# Side-chain swaps in a minibinder against an acyl-CoA thioesterase

## The starting design

The target is an acyl-CoA thioesterase from a Bacteroidales bacterium, and the binder is an 88-residue miniprotein. All structures and binding outcomes here are computed predictions, not measurements.

Target sequence: MTNPKPHEFFHSIPIQIRFNDIDKLEHVNNSVYQQFYDLGKVDYFDLVLGEHMDWNVEGLVIASISIEFLISIQLHDKIEVRSKVYEIGNKSLKMKQEIFNLTTGTVASTSKSVMVNYSNSQMKTLPIPDKWRERISAYEKDLSF

Starting design: MRRRWRYARLVQIGPLQVLYLVPVDPERGVMVQVQAPAQSPEDEERIIREAERIAEAAARTGDFADFFRRLEELAREFGLPADFFADF

The two are predicted to dock like this:
């Protein structure tokens, strides 16, 4: 939850915590959080863009990601990843995400990432397609792009 | 009880990844983990040492805007395409 004028999350997915995600201190390993966020990204764009990316033509790649670990997650916690695009540039977009712990009622982790539209076949970045910009804009109802 | 870290952050920029953890328990030391694959072992070792220094400085000062900027500069030494940074 952001403060004072929080960006509302309209997208979330539940995450299944696996036994192998737990370190010897009985907490979810910090390295696994990025995998949870990646699952959120895939689901977000599959849902919002209405099509699967084909990176030979063009697709979003992660240029940078920052993750803050606030409160540990335990094996039997029920968690979800919430995802929101909050800025769209010419060839990039910025996504904020959080892992919300439904068991504890707290935000366990936050993340911000920059994604860039890239074509493997052209070996270069491309502008965000107008159709993607329109779909993301329609989905993120509390923002103007 | 579940707050294990006074400060904990992972930053990834291209192939450079830095995990930085400051435990709540003052008896436990700060942990920094760096992944920085490079073309040569010497370059990799140098980049890891510099990333560790940047992370430790940021933890001491609390200035994580400078931390991200310095890691971006370091990542450019890996030869990331200039257009990734110019088009952000």
């Amino acid at each position: 939850m952001t403060n004072p004028k929080p960006h509302e999350f309209f997208h979330s997915i539940p995450i299944q915590i696996r036994f192998n995600d737990i370190d010897k201190l009985e907490h979810v390993n910090n390295s696994v959080y990025q995998q949870f966020y990646d699952l959120g990204k895939v689901d977000y764009f599959d849902l919002v863009l209405g099509e699967h990316m084909d990176w030979n033509v063009e697709g979003l790649v992660i240029a940078s990601i920052s993750i803050e670990f606030l409160i540990s997650i335990q094996l039997h916690d029920k968690i979800e990843v919430r995802s929101k695009v909050y800025e769209i540039g010419n060839k990039s977009l910025k996504m904020k995400q959080e892992i919300f712990n439904l068991t504890t009622g707290t935000v366990a982790s936050t993340s911000k990432s920059v994604m860039v539209n890239y074509s493997n076949s052209q070996m270069k970045t491309l502008p965000i397609p107008d159709k993607w910009r329109e779909r993301i804009s329609a989905y993120e109802k509390d923002l103007s792009f | 009880m579940r707050r294990r870290w006074r400060y904990a952050r992972l930053v990834q920029i291209g192939p450079l990844q830095v995990l930085y953890l400051v435990p709540v328990d003052p008896e436990r030391g700060v942990m920094v983990q760096v992944q920085a694959p490079a073309q040569s072992p010497e370059d990799e070792e140098r980049i890891i040492r510099e990333a560790e220094r940047i992370a430790e400085a940021a933890a001491r000062t609390g200035d994580f805007a400078d931390f991200f900027r310095r890691l971006e500069e370091l990542a450019r030494e890996f030869g990331l395409p200039a257009d990734f940074f110019a088009d952000f």

The binder's first strand pairs with a target strand, with binder A8, L10, Q12 and the adjoining G14 making backbone hydrogen bonds to target F69, I67, I65 and A63, respectively. At one end, binder R2 holds the target loop around S72 and forms a salt bridge with D77. At the other, binder F84 rests on target V61 and Y118, and binder F88 on target A63, V114 and V116.

Each mutant is made from, and compared with, the best design so far, called the working design.

## F to L at position 88

This mutant is predicted to bind about as well as the starting design. The binder's last residue leaves target A63, V114 and V116 to lie against S92, and its backbone hydrogen-bonds to target N90 and S92. Binder D83 also gains a salt bridge with target K91. Gains may offset losses, and F88 stays.

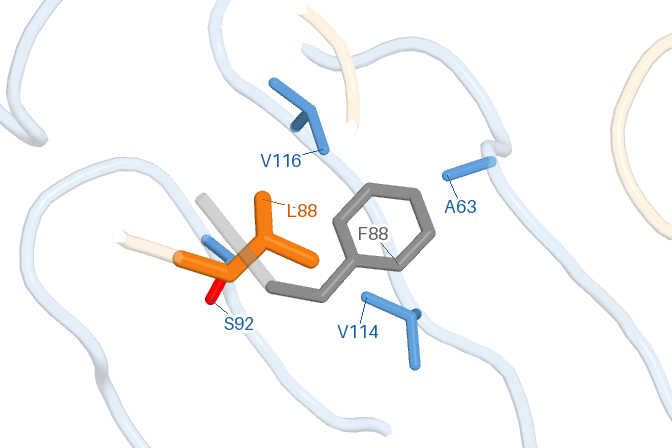
Binder F to L at position 88 near target A63, S92, V114 and V116, with the old side chain gray, the new one orange and target residues blue. The close-ups each come from a single predicted structure, whose polar contacts are dashed; only those that persist from model to model count as bonds in the text.

## R to V at position 3 and A to F at position 8

The pair is predicted to bind far worse and is dropped. Binder R3 only grazes target L70 and I71, while A8 sits against target F69 and shares backbone hydrogen bonding with it. The mutant has no reliable placement on the target. A bulky ring could crowd the strand pairing, but neither swap is tested alone.

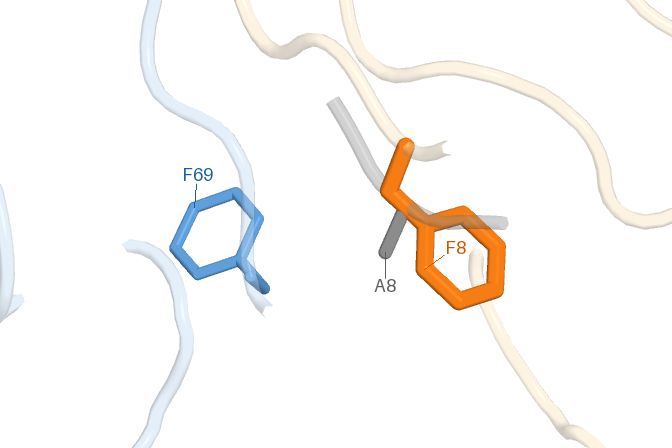
A to F at position 8 beside target F69, with the mutant overlaid on the earlier pose.

## F to L at position 84

Predicted binding is essentially unchanged, so F84 remains. The ring rests on target V61 and Y118, whereas leucine only brushes V61, A63 and V116. A smaller nonpolar side chain seems sufficient in this part of the binder's tail.

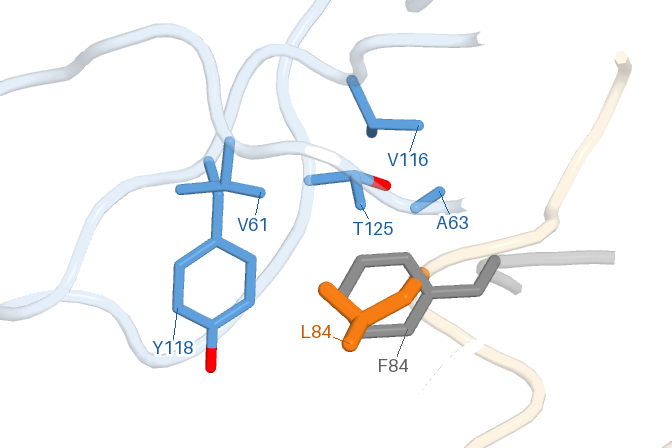
F to L at position 84 near target V61, A63, V116 and Y118.

## F to W at position 88

Tryptophan is predicted to bind about the same and is not adopted. It keeps phenylalanine's contacts with target A63, V114 and V116, reaches S92, and makes backbone hydrogen bonds to N90 and S92. Together with the leucine result, this suggests that the chain's end accepts hydrophobic residues of varied size.

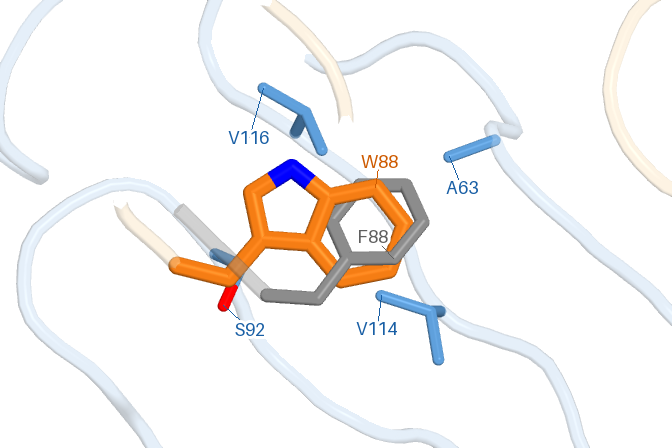
F to W at position 88 with target A63, S92, V114 and V116.

## Q to F at position 12

This swap is predicted to bind much worse, and Q12 stays. In the binder's first strand, glutamine pairs with the backbone of target I65 and hydrogen-bonds to target Q34. No trustworthy pose emerges with phenylalanine, which cannot make that side-chain bond and may be too bulky for the site.

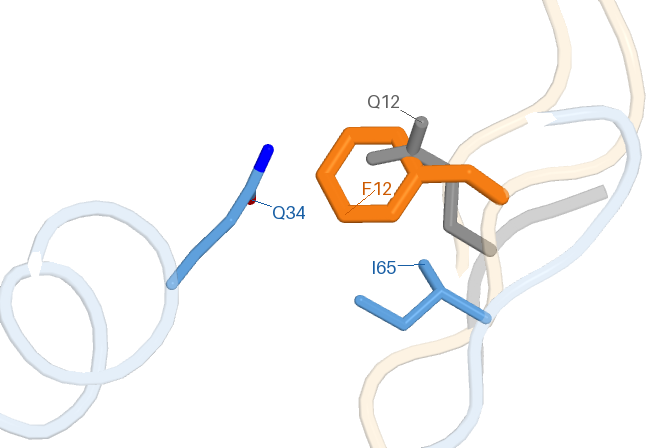
Q to F at position 12 near target Q34 and I65.

## I to D at position 13

With aspartate, the binder is predicted to bind far worse, so the swap is discarded. Binder I13 lies against target S64, and the mutant's position on the target is uncertain. Isoleucine favors strands, while aspartate is a poor strand former and costly to shield from water, so the pairing may suffer.

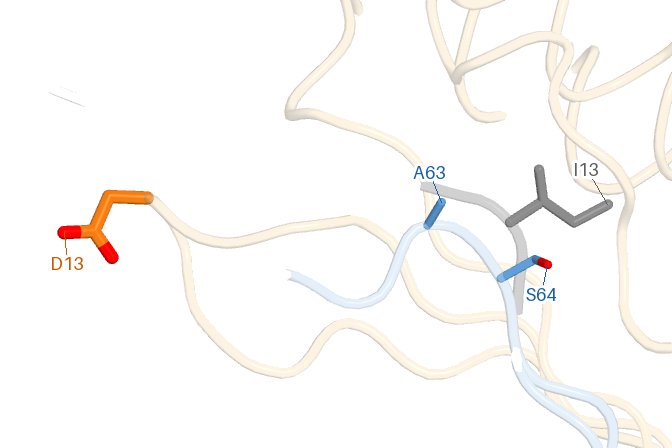
I to D at position 13 near target A63 and S64, with the mutant overlaid on the earlier pose.

## L to H at position 21

The histidine mutant is predicted to bind better and becomes the working design. Leucine, in the binder's second strand, hardly reaches target N30, whereas histidine hydrogen-bonds to it. Giving the asparagine amide a polar partner plausibly explains the gain. The binder's N-terminal loop also rearranges, with R3 taking over from R2 at target S72 and from R4 at target H27.

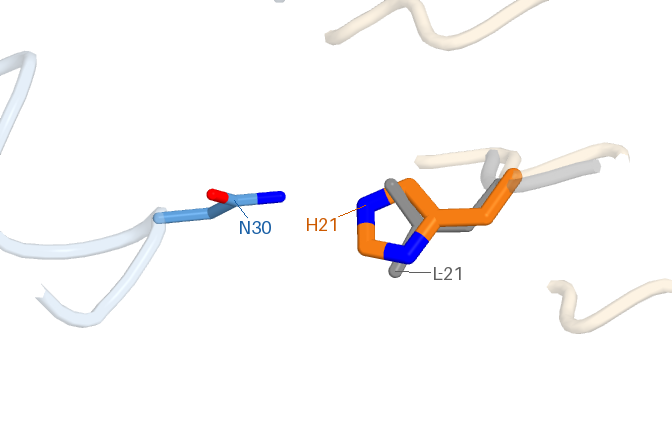
L to H at position 21 beside target N30.

## R to H at position 9

Here histidine is predicted to bind far worse, and R9 is kept. In the working design, this strand arginine lies against target E68 and forms a salt bridge with it. The mutant cannot be placed with confidence. Shorter and mostly uncharged, histidine is probably a poor partner for that glutamate.

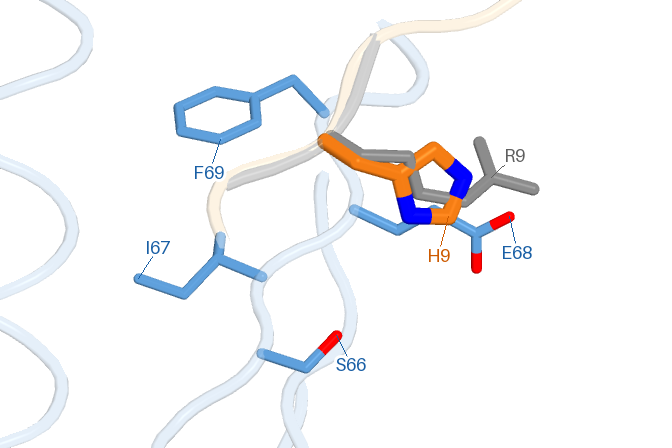
R to H at position 9 near target S66, I67, E68 and F69.

## R to K at position 3 and L to I at position 10

Together these swaps are predicted to bind worse, and neither is kept. Binder R3 has a salt bridge with target D23 and contacts with H27 and S72, but lysine merely skims target L70. Binder I10 keeps the backbone bond to target I67 and the contact with F69, yet no longer nestles against I67. Binder W5 also loses target L70 and I71. Either swap could be responsible.

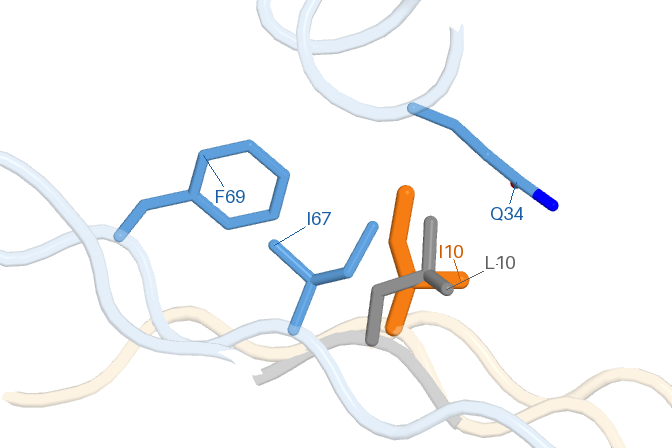
L to I at position 10 near target Q34, I67 and F69.

## L to M at position 10 and G to P at position 29

This mutant is predicted to bind better, and both swaps enter the working design. Like leucine, binder M10 bonds to the backbone of target I67 and lies against I67 and F69. Binder loop position 29 makes no lasting target contact before or after. Binder R2 reclaims target S72 from R3, and R4 returns to target H27. Methionine may fit more easily, or proline may stiffen its loop, but the contacts do not settle the cause.

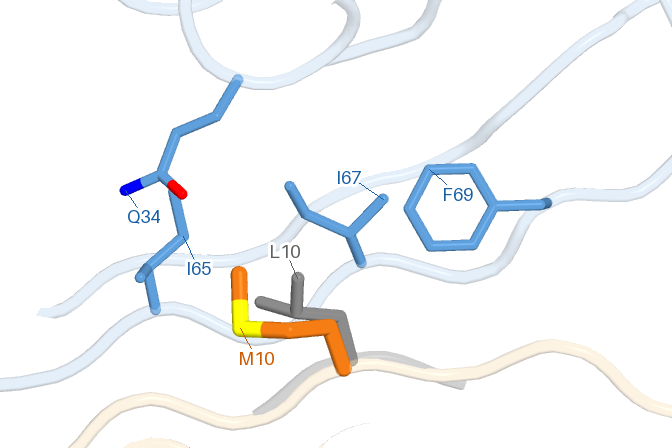
L to M at position 10 near target Q34, I65, I67 and F69.

## F to E at position 84

Glutamate is predicted to bind far worse and is left out. Binder F84 now covers target V61, A63 and V116, while E84 makes only glancing contact with V116 and T125. Binder F88 also loses target A63, and binder F64 loses target S66. Since leucine was tolerated with little contact, the likely problem is charge beside a nonpolar patch.

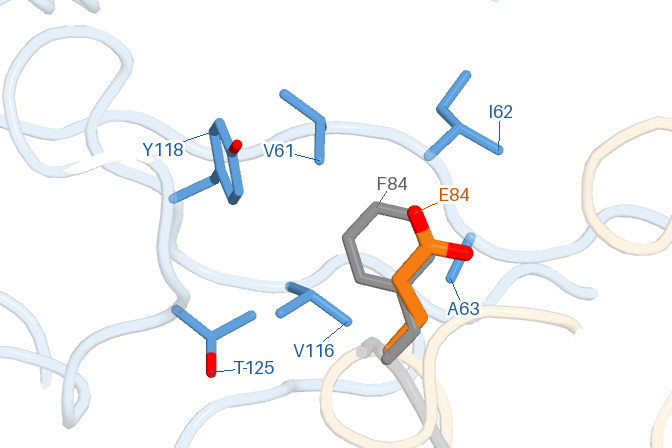
F to E at position 84 near target V61, A63, V116 and T125.

## F to E at position 84 and A to D at position 86

The double swap is also predicted to bind far worse and is dropped. Binder E84 gives up the nonpolar patch and only brushes target T125, while binder F88 moves from target A63 toward G89, L93 and K94. Binder position 86 has no steady target contact in either form. Glutamate alone gives a large loss, so this says little about the aspartate.

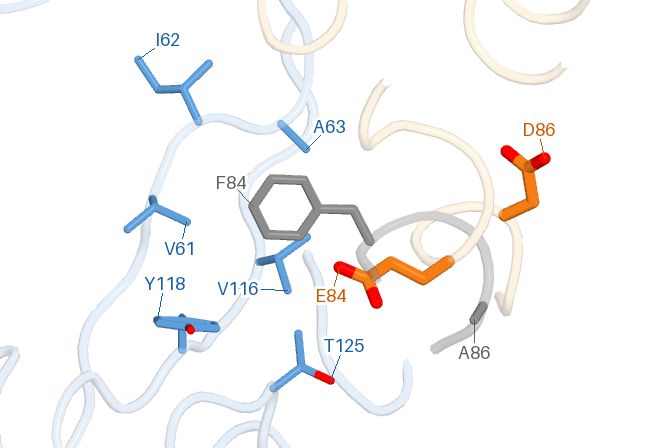
F to E at position 84 and A to D at position 86, with target V61, A63, V116 and T125.

## R to E at position 9

Reversing this charge leaves a binder predicted to bind much worse, so R9 stays. Glutamate still touches target E68, but the salt bridge gives way to neighboring negative charges, which probably repel. Binder V11 and F64 both lose contact with target S66.

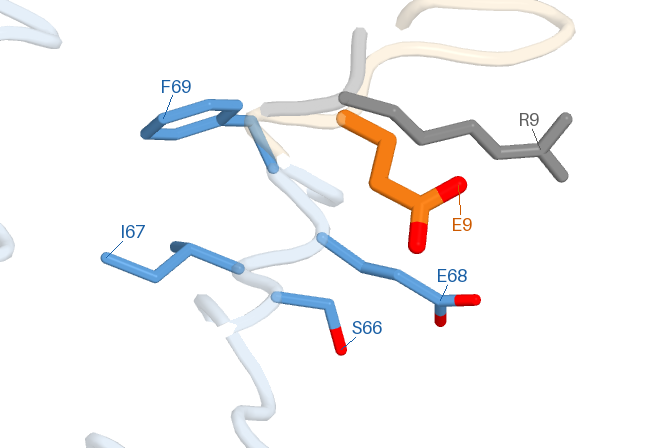
R to E at position 9 near target S66, I67, E68 and F69.

## F to L at position 64

The prediction shows no real change in binding, and the working design keeps F64. From the binder's second helix, the ring touches target S66 and E68, while leucine reaches only E68. This side chain's contact with S66 appears dispensable.

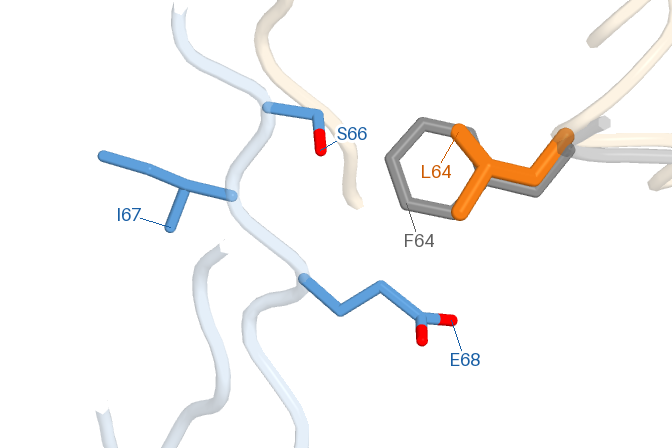
F to L at position 64 near target S66, I67 and E68.

## P to Y at position 81 and F to E at position 84

This combination is predicted to bind far worse and is set aside. Neither residue at binder position 81 stays in touch with the target. Binder E84 leaves target V61, A63 and V116 for Y118 and T125. Binder F85 moves onto target V61 and V116, but that apparently cannot make up for the glutamate.

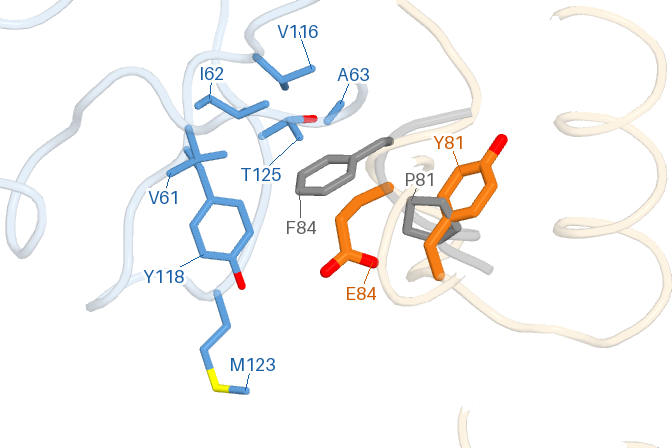
P to Y at position 81 and F to E at position 84, with target V61, A63, V116, Y118 and T125.

## G to R at position 14

The arginine mutant is predicted to bind far worse, and G14 remains. Glycine, just past the binder's first strand, makes a backbone hydrogen bond with target A63. Arginine loses it and only grazes target I62 and A63. The whole pose shifts, and binder F88 comes off target A63 and V114. The turn may need glycine's small size or backbone freedom.

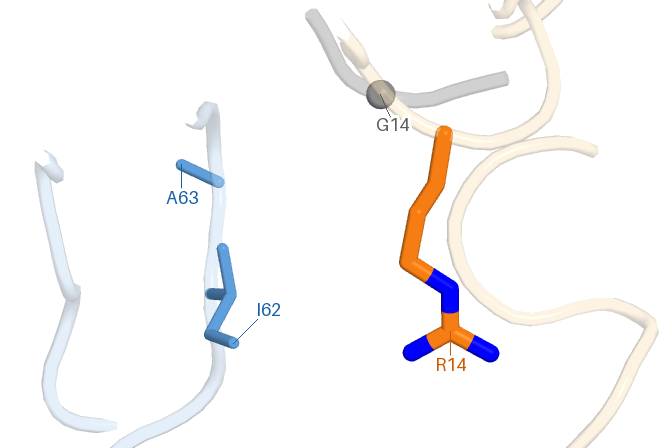
G to R at position 14 near target I62 and A63.

## R to Q at position 9

Glutamine is predicted to bind much worse and is not kept. The salt bridge with target E68 disappears, leaving only faint contact along target S66 to F69. With histidine, glutamate and glutamine all faring poorly, this position seems to need arginine's positive charge, its reach, or both.

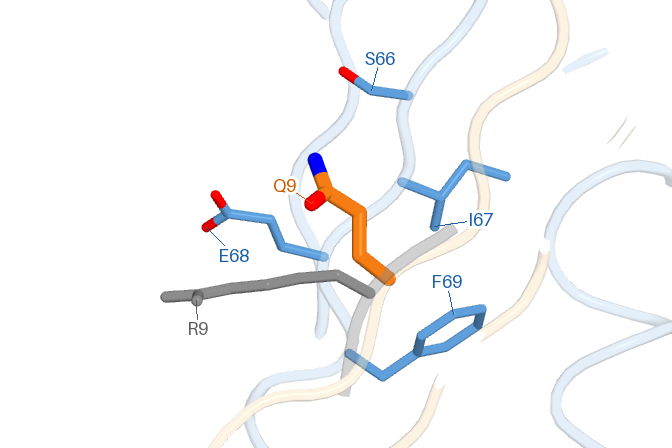
R to Q at position 9 near target S66, I67, E68 and F69.

## A to D at position 86

On its own, this swap is predicted to bind better, and it joins the working design. Neither alanine nor aspartate at this binder loop position holds a target contact, so the contacts do not explain the gain. An effect on the tail's shape or charge is possible. Its earlier pairing with E84 gave no sign of this benefit.

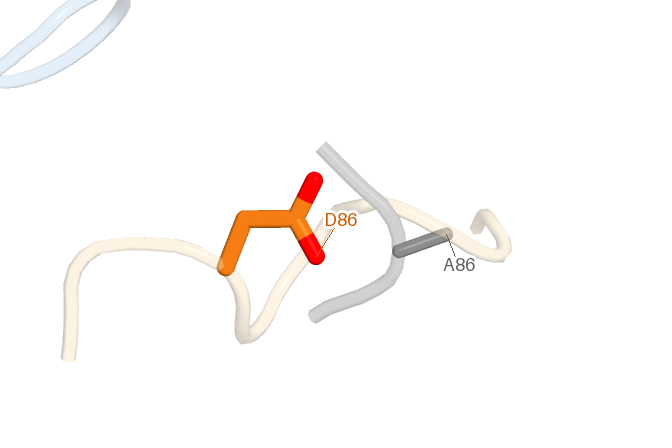
A to D at position 86, with the old binder overlaid on the new pose and no target residue close enough to draw.

## The final design

The best design carries L to M at position 10, L to H at position 21, G to P at position 29 and A to D at position 86. It is predicted to bind far better than the start, and its modelled interface is confident.

Final sequence: MRRRWRYARMVQIGPLQVLYHVPVDPERPVMVQVQAPAQSPEDEERIIREAERIAEAAARTGDFADFFRRLEELAREFGLPADFFDDF

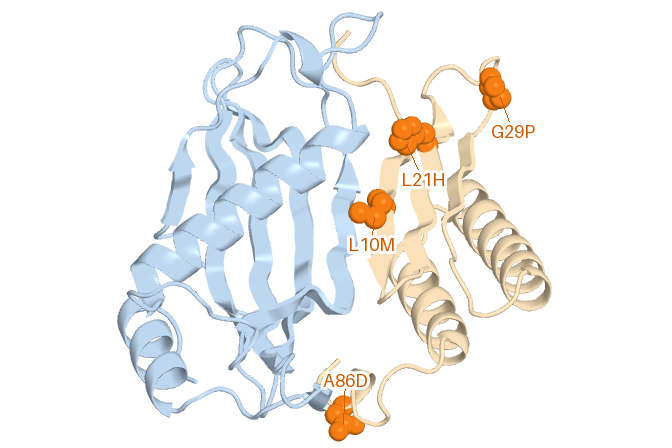
The final complex, with the target pale blue, the binder pale orange and side chains that differ from the start as orange spheres.

## What this target wants

The predictions favor a binder strand paired with target A63 to F69. Along it, they favor arginine at binder position 9 opposite target E68, a hydrophobic residue such as methionine at 10 against target I67 and F69, isoleucine at 13 and glycine at 14. Glutamine at 12 is preferred to phenylalanine, although its bond to target Q34 is absent from the final model.

Beside the strand, the predictions favor a hydrogen-bonding histidine at binder position 21 for target N30. Binder R2 and R4 form salt bridges with target D77 and D23 in the final model, though neither was swapped. In the tail, position 84 suits a nonpolar side chain near target A63, and 86 benefits from aspartate for unclear reasons. Positions 64 and 88 tolerate the other hydrophobic residues tried.

The predictions argue against losing the positive charge at binder position 9, placing an acid at 13 or 84, and putting a bulky side chain at 12 or 14.